Target, small nuclear ribonucleoprotein E from green plants (Viridiplantae): MATRVQKIMTQPINLIFRFLQSKQRILVWLYEQPDSRIEGRIIGFDEYMNLVLDDAEEVSVKRKTRKPLGRILLKGDNITLMQTVKQQ

Starting binder, a nanobody (VHH): QVQLQESGGGLVQAGGSLRLSCAVSGSVSGIIQVDWYRQAPGKQRELVASLFGRSSTNYADSVKGRFTITRDNAKNTVYLQMNSLKPEDTAVYYCHALKISPGDPRRVNDYWGQGTQVTVSS

This is the structural model for those sequences.
Amino acid sequence: MATRVQKIMTQPINLIFRFLQSKQRILVWLYEQPDSRIEGRIIGFDEYMNLVLDDAEEVSVKRKTRKPLGRILLKGDNITLMQTVKQQ
Amino acid sequence: QVQLQESGGGLVQAGGSLRLSCAVSGSVSGIIQVDWYRQAPGKQRELVASLFGRSSTNYADSVKGRFTITRDNAKNTVYLQMNSLKPEDTAVYYCHALKISPGDPRRVNDYWGQGTQVTVSS
């Protein structure tokens, strides 16, 4: 098991599907890119944790900037961590 | 370009069954997800079932155990088997697909069918 990339948190598929239904925004931390996050609403996912995000933004933590990305596919092998975004 | 055509809707008595079909045509390479949505009169469109990747499926709580989404890759068709139908299932049912953009593998486009009416009478 020496090289297994840490999967994102152990969330059941049902829970991710509920985020899709509720249009909950999530913040995604990227593998080996500590200064960059992707934020968006999940509108699709697969068994490999590839995500389709809508209204996505690239967030630079260091520069404190946001870049709109629109609707994107985020490959699961780039994901370190997912967390919900607090509502305003 | 992708075209989605639903069929199989109709009038059915409560407790009955229908099978909806969504025929997918056009440039189908790069489709990563096919869903069924429904919209009842005066309500917002809601997700009913999703088919992701090869065989990952998910369902709304209101239909879980009664509806089944399946795919026939040879026919490029996705089905929604609806059993134990209730009047509350009355709605227009829409097929929806997500496809990776050919020019940018990070971007995704969505496509909608025209819808098929399902009416469940008591």
């Amino acid at each position: 098991m020496a090289t297994r990339v840490q999967k994102i948190m152990t969330q059941p598929i049902n829970l991710i599907f509920r985020f899709l239904q509720s249009k909950q925004r999530i913040l995604v931390w990227l593998y080996e890119q500590p200064d960059s996050r992707i934020e968006g609403r999940i509108i699709g996912f697969d068994e490999y944790m590839n995500l389709v995000l809508d209204d996505a933004e690239e967030v630079s933590v260091k520069r404190k900037t946001r870049k709109p990305l629109g609707r994107i596919l985020l490959k699961g092998d780039n994901i370190t961590l997912m967390q919900t975004v607090k509502q305003q | 370009q992708v075209q989605l055509q639903e069929s199989g809707g109709g009038l059915v008595q409560a407790g009955g069954s229908l099978r909806l079909s969504c025929a997918v045509s056009g440039s189908v390479s790069g489709i990563i997800q096919v869903d069924w949505y429904r919209q009842a009169p005066g309500k917002q469109r809601e997700l009913v079932a999703s088919l992701f990747g090869r065989s990952s499926t998910n369902y709304a709580d209101s239909v879980k155990g009664r509806f089944t989404i399946t795919r026939d890759n040879a026919k490029n068709t996705v089905y929604l088997q609806m059993n134990s139908l209730k009047p509350e299932d009355t709605a227009v049912y829409y097929c929806h697909a997500l496809k990776i953009s050919p020019g940018d593998p990070r971007r995704v486009n969505d496509y909608w069918g025209q819808g098929t009416q399902v009416t469940v009478s008591s």

The site comprises helical target residues Ile13, Asn14, Phe17, Leu20 and Gln21; strand residues Ile43 to Asp46, Val52, Leu69 and Arg71 to Leu73; and loop residues Glu47 and Tyr48. Numbering runs sequentially along each chain, without an antibody scheme. All structures and effects on binding described here come from computation, not measurement.

In the starting design, binder framework residue Leu47 and the second complementarity-determining region (CDR2) cover the target's helix and its segment from Gly44 to Glu47. Gln33 of CDR1 hydrogen-bonds to the backbone of target Ile43. CDR3 runs alongside target Arg71 to Leu73, making backbone hydrogen bonds through Arg106 and Val108 and a salt bridge from Asp110 to target Arg71. Each variant is made from, and compared with, the best design so far, called the parent sequence.

With p.Val108Phe, predicted affinity decreases. In the parent sequence, this CDR3 valine rests against target Val52, Arg71 and Leu73 while its backbone pairs with that of Arg71. The phenylalanine variant yields no reliable model of the complex, so its contacts cannot be described. A plausible inference is that the ring is too bulky for a position held so close to the target strand.

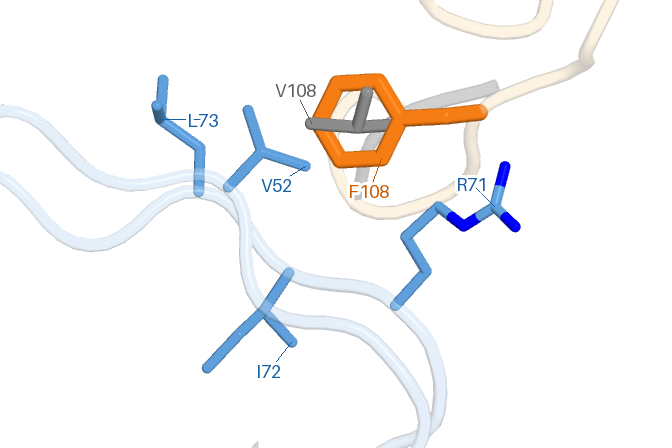
The change p.Val108Phe near target Val52, Arg71, Ile72 and Leu73, with the old side chain in gray, the new one in orange and target residues in blue. In every panel, a dashed line is a polar contact in that particular model; some don't hold up in repeat predictions, and the text doesn't count them.

The neighbouring change p.Arg107Tyr leaves predicted affinity about the same. The arginine hydrogen-bonds to the backbone of target Leu69, whereas the tyrosine lies against target Ile72. A polar contact is traded for a nonpolar one, apparently of similar value, and the change is not kept.

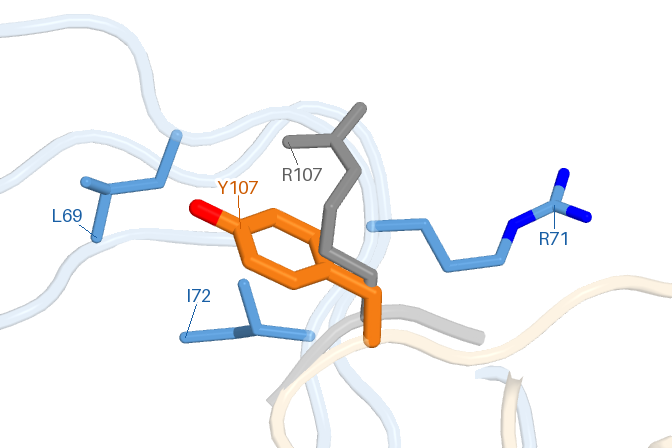
The change p.Arg107Tyr with target Leu69, Arg71 and Ile72.

In CDR2, p.Phe52Met has little effect on predicted affinity. The phenylalanine covers target Gly44, Phe45 and Asp46; the methionine retains the latter two and reaches target Asn50 instead of Gly44. A flexible hydrophobic chain seems able to stand in for the ring. The parent sequence stays as it is.

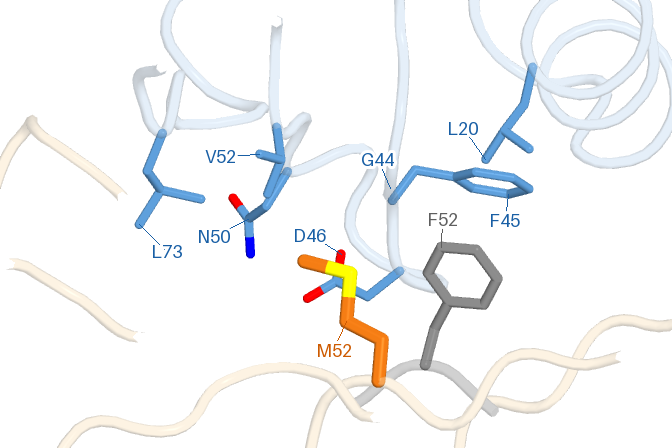
The change p.Phe52Met with target Leu20, Gly44, Phe45, Asp46, Asn50, Val52 and Leu73.

For p.Val108Asn, predicted affinity falls, and the binder cannot be placed on the target with confidence. Asparagine is close to valine in size, so bulk is an unlikely cause. More probably, a polar amide is a poor substitute between target Val52 and Leu73. Valine also branches at its β-carbon, which favors the extended backbone needed for strand pairing, a property that both phenylalanine and asparagine lack.

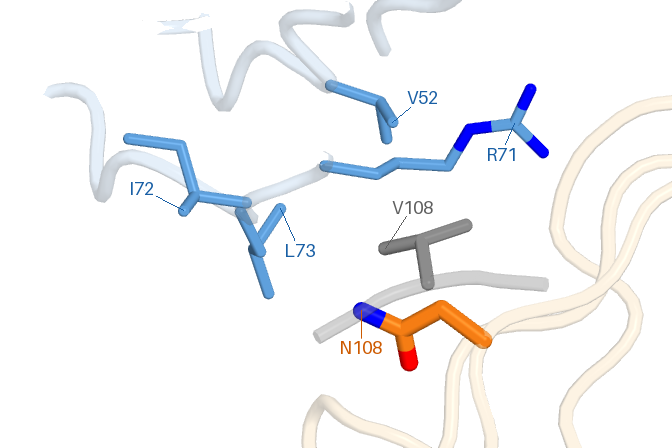
The change p.Val108Asn with target Val52, Arg71, Ile72 and Leu73.

The variant p.Phe52Met + p.Ser56Phe + p.Ile100Ser shows a large increase in predicted affinity and becomes the parent sequence. Binder Ser56 offered a hydrogen bond to target Glu47, while Phe56 spreads across target Ile13, Phe45, Asp46 and Glu47. Met52 keeps the contacts with target Gly44 and Phe45 and exchanges Asp46 for Leu20. In CDR3, Ser100 only grazes target Leu73, against which the isoleucine had rested.

The binder also shifts on the target. Its Ile32 gains contact with target Val52 as its Leu98 loses it, and new hydrogen bonds join binder Arg54 to target Glu47, through backbone, and binder Asn58 to target Gln21. Broader hydrophobic coverage around target Phe45 may contribute, but no single change can take the credit: p.Phe52Met was neutral alone, and the other two arrive together.

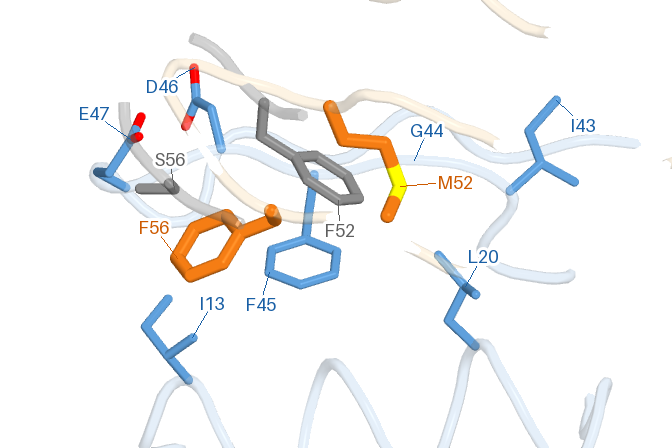
The changes p.Phe52Met + p.Ser56Phe with target Ile13, Leu20, Ile43, Gly44, Phe45, Asp46 and Glu47.

Introducing p.Gly53Asp decreases predicted affinity sharply. This CDR2 glycine sits at the margin of target Phe45, Asp46 and Glu47, and with aspartate no dependable binding arrangement emerges. A carboxylate beside two acidic target residues would be expected to repel them. Crowding, or the loss of glycine's backbone freedom, could add to the cost.

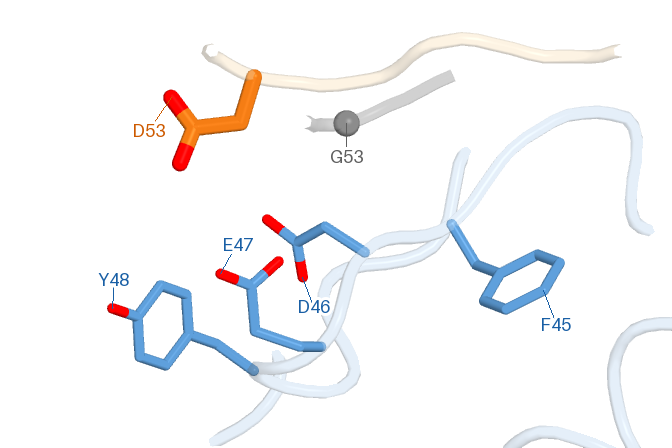
The change p.Gly53Asp with target Phe45, Asp46, Glu47 and Tyr48.

With p.Asn58Gly, predicted affinity increases, and the change is carried forward. The CDR2 asparagine lay against target Phe17 and hydrogen-bonded to target Gln21; glycine hardly reaches Phe17. The gains appear elsewhere, as binder Leu47 settles onto target Phe17 and Leu20 and binder Gln33 adds a hydrogen bond to the backbone of target Phe45. Binder Ile32, Met52 and Leu98 give up contacts with target Leu73, Gly44 and Arg71, respectively. Removing the side chain seems to let the framework sit more snugly against the helix, outweighing those losses.

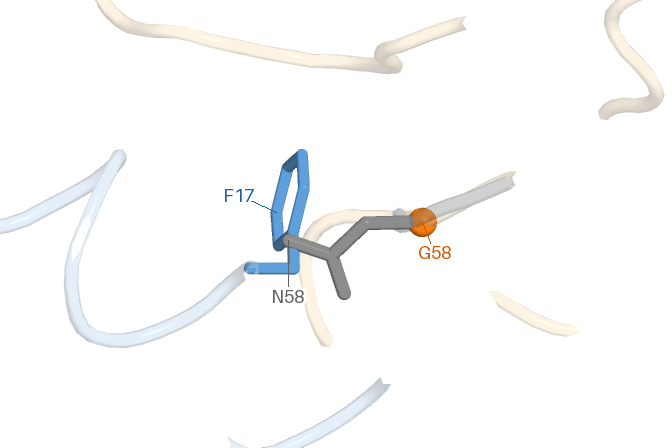
The change p.Asn58Gly beside target Phe17, with the old binder superimposed on the new pose.

At the same position, p.Gly58Lys produces a large decrease in predicted affinity. The lysine makes contacts that glycine cannot, hydrogen-bonding to target Asn14 and leaning on target Phe17. However, binder Leu47 parts from target Gln21, Ser50 from target Phe17, and Met52 from target Leu20. The long side chain appears to act as a wedge, gaining its own contacts at its neighbours' expense.

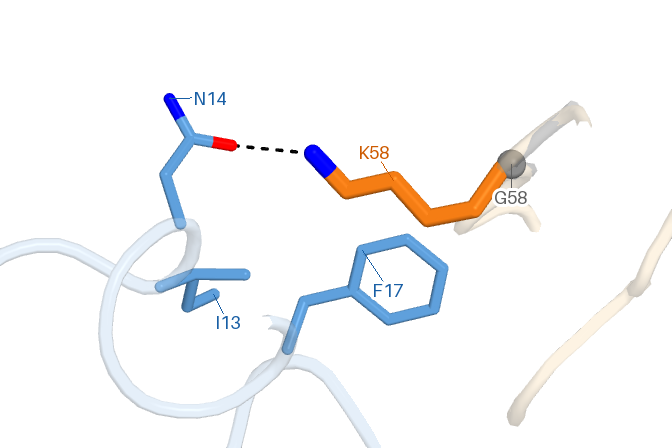
The change p.Gly58Lys with target Ile13, Asn14 and Phe17, the old binder being overlaid on the new pose.

Combining p.Arg54His + p.Ser100Tyr + p.Arg106Ser lowers predicted affinity. Binder His54 preserves the backbone hydrogen bond to target Glu47 and also rests against that residue. Tyr100 makes fuller contact with target Leu73 than serine did and hydrogen-bonds to target Asp46. Ser106, however, lacks the backbone pairing that Arg106 had with target Leu73. Binder Ile32 also leaves target Val52, and binder Lys64 approaches the like charge of target Arg18. Weakened strand pairing is a reasonable suspect, although the three changes cannot be separated.

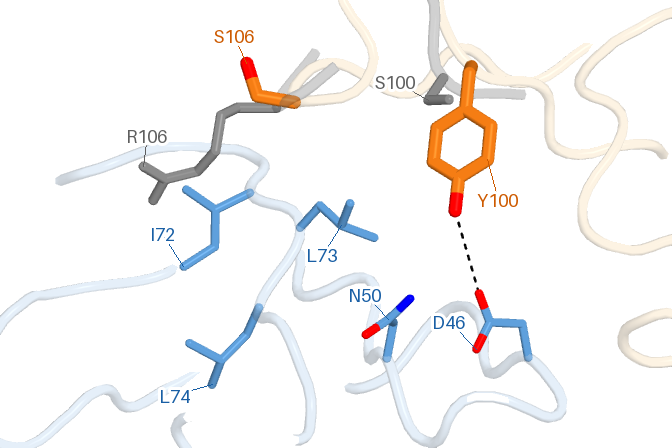
The changes p.Ser100Tyr + p.Arg106Ser with target Asp46, Asn50, Ile72, Leu73 and Leu74.

Under p.Val108Gln, predicted affinity drops steeply. Locally the glutamine looks adequate: it keeps valine's contacts with target Val52 and Arg71, reaches target Leu73 and adds a hydrogen bond involving backbone with Arg71. Yet binder Arg106 loses its pairing with target Leu73, and binder Ile32 loses target Val52. The longer, polar side chain probably disturbs the fit around it, consistent with a need for a compact, β-branched residue.

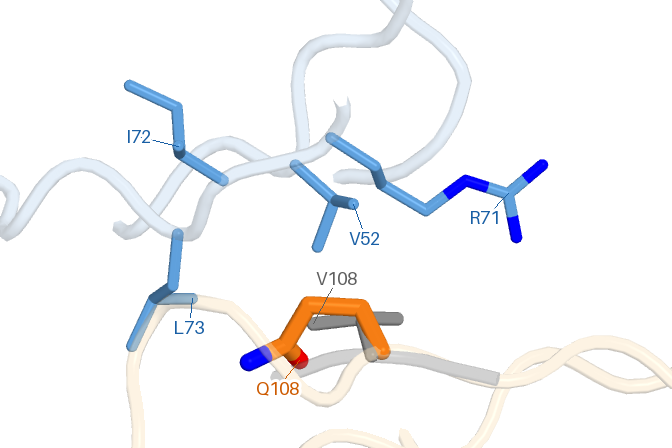
The change p.Val108Gln with target Val52, Arg71, Ile72 and Leu73.

For p.Gln33Leu + p.Gly58Asn + p.Asp110Glu, there is a decrease in predicted affinity. Binder Gln33 hydrogen-bonded to the backbone of target Ile43 and Phe45, which a leucine side chain cannot do, and Leu33 merely brushes target Ile43 and Gly44. Asn58 regains contact with target Phe17, while binder Ser50 loses that residue and binder Leu47 loses target Gln21. Glu110 maintains the salt bridge to target Arg71 but comes near the negative charge of target Asp54. Any of the three could contribute, and a new contact between binder Val108 and target Ile72 does not compensate.

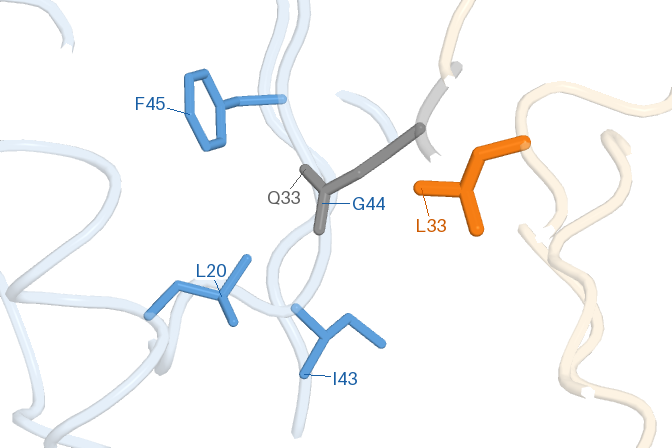
The change p.Gln33Leu with target Leu20, Ile43, Gly44 and Phe45.

Predicted affinity holds steady with p.Ser50Ala. Both serine and alanine at this CDR2 position lie against target Phe17, suggesting that the hydroxyl adds little and that a small side chain suffices. Serine is retained.

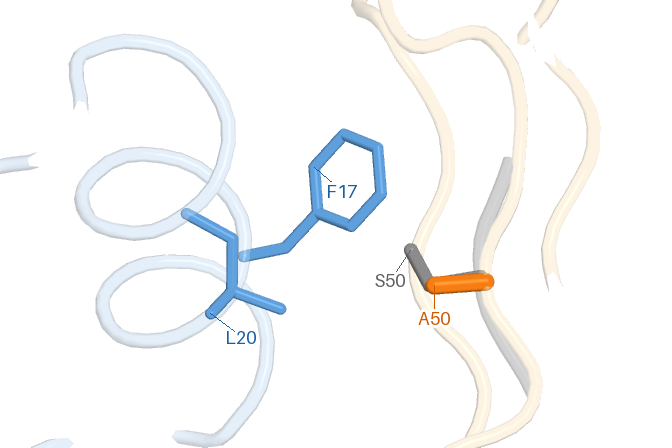
The change p.Ser50Ala with target Phe17 and Leu20.

With p.Phe56Asn, predicted affinity is essentially unchanged. Binder Phe56 contacts target Ile13, Phe45 and Glu47 in the parent sequence, whereas asparagine reaches only Ile13. The contacts do not explain why this loss costs so little, and the result cautions against attributing the earlier three-change gain to the aromatic ring alone. Phenylalanine stays in place.

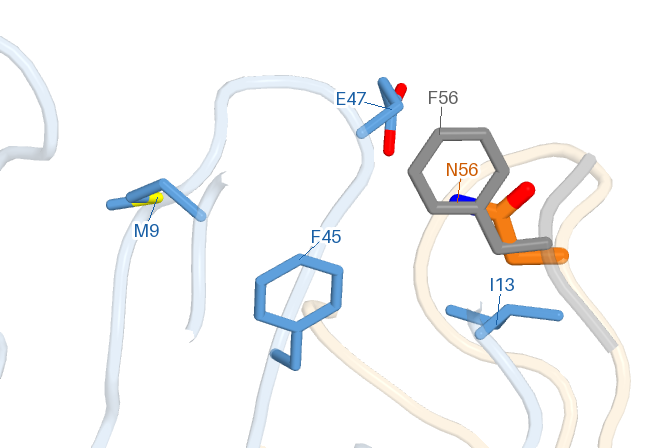
The change p.Phe56Asn with target Met9, Ile13, Phe45 and Glu47.

The variant p.Phe56Gln + p.Tyr59Glu + p.Val108Met decreases predicted affinity. Binder Gln56 keeps only target Ile13, as asparagine did, and position 59 remains at the fringe of target Phe17 with either residue. Met108 preserves valine's contacts with target Val52 and Arg71, but the links from binder Ile32 to target Val52 and from binder Arg106 to target Leu73 disappear. The same two losses accompanied p.Val108Gln, which points toward position 108 without isolating it.

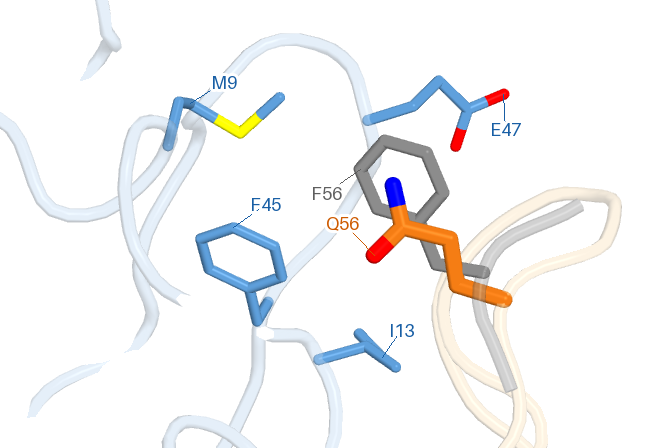
The change p.Phe56Gln with target Met9, Ile13, Phe45 and Glu47.

When p.Arg107Tyr is made in the current parent sequence, predicted affinity increases, and the tyrosine is kept. Binder Arg107 has no stable target contact in this background, while Tyr107 lies against target Ile72. Next to it, binder Val108 gains backbone pairing with target Arg71 and contact with Ile72, and binder Asp110 draws against Arg71. The same change was neutral in the starting design, perhaps because there it sacrificed a hydrogen bond to target Leu69 and the Val108 pairing was already present.

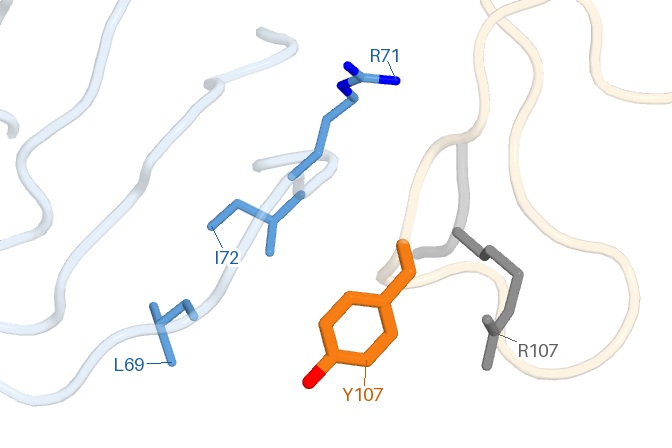
The change p.Arg107Tyr with target Leu69, Arg71 and Ile72.

Applied alone, p.Gly58Asn decreases predicted affinity. The asparagine recovers its contact with target Phe17 and its hydrogen bond to target Gln21, and binder Met52 and Leu98 return to target Gly44 and Arg71. In exchange, binder Leu47 leaves target Phe17 and Leu20, and binder Gln33 loses its bond to the backbone of target Phe45. This largely mirrors p.Asn58Gly and supports the inference that a side chain here obstructs more valuable contacts.

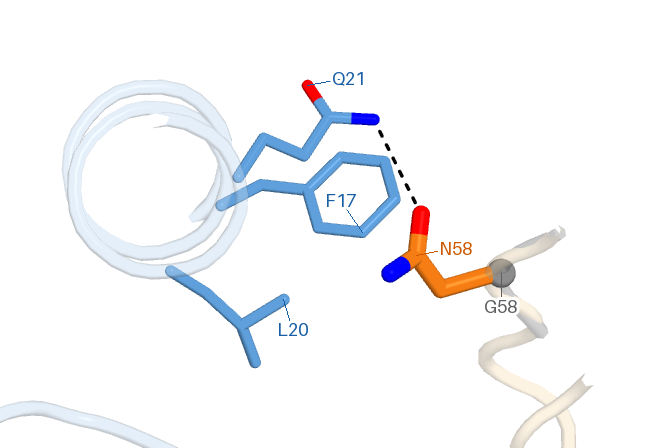
The change p.Gly58Asn with target Phe17, Leu20 and Gln21, the old binder being superimposed on the new pose.

The best design overall carries p.Phe52Met + p.Ser56Phe + p.Asn58Gly + p.Ile100Ser + p.Arg107Tyr. Its predicted affinity is far higher than that of the starting design, and its interface is modelled with confidence.

Final binder: QVQLQESGGGLVQAGGSLRLSCAVSGSVSGIIQVDWYRQAPGKQRELVASLMGRSFTGYADSVKGRFTITRDNAKNTVYLQMNSLKPEDTAVYYCHALKSSPGDPRYVNDYWGQGTQVTVSS

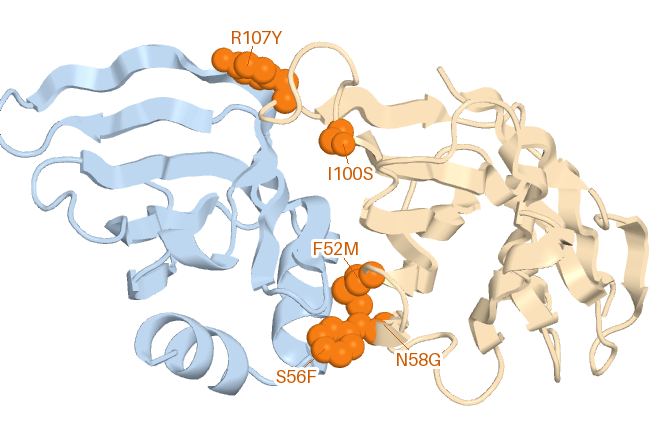
The whole final complex, with the target in pale blue, the binder in pale orange and side chains that differ from the start as orange spheres.

Against this target, the predictions favor a binder that fits closely to the helix while pairing with the strand from Arg71 to Leu73. On the helical side, they favor hydrophobic binder residues Leu47 and Met52 against target Phe17, Leu20 and Phe45, a small residue at 50, and glycine at 58 to leave room. Binder position 56 covers target Ile13 and tolerates phenylalanine or asparagine. In the final model, binder Gln33 bonds to the backbone of target Ile43 and Phe45, and binder Arg54 forms a salt bridge with target Glu47 and a hydrogen bond with Tyr48, though neither position is tested alone.

Along the strand, the predictions favor compact, β-branched Val108, intact backbone pairing at binder positions 106 and 108, and Tyr107 against target Ile72. Binder Ile32 and Leu98 supply nonpolar cover for target Val52, and Asp110 complements the charge of target Arg71. They disfavor larger or polar replacements at 108, aspartate at 53 beside the target's acidic residues, and side chains at 58, whose own contacts come at the cost of the surrounding fit.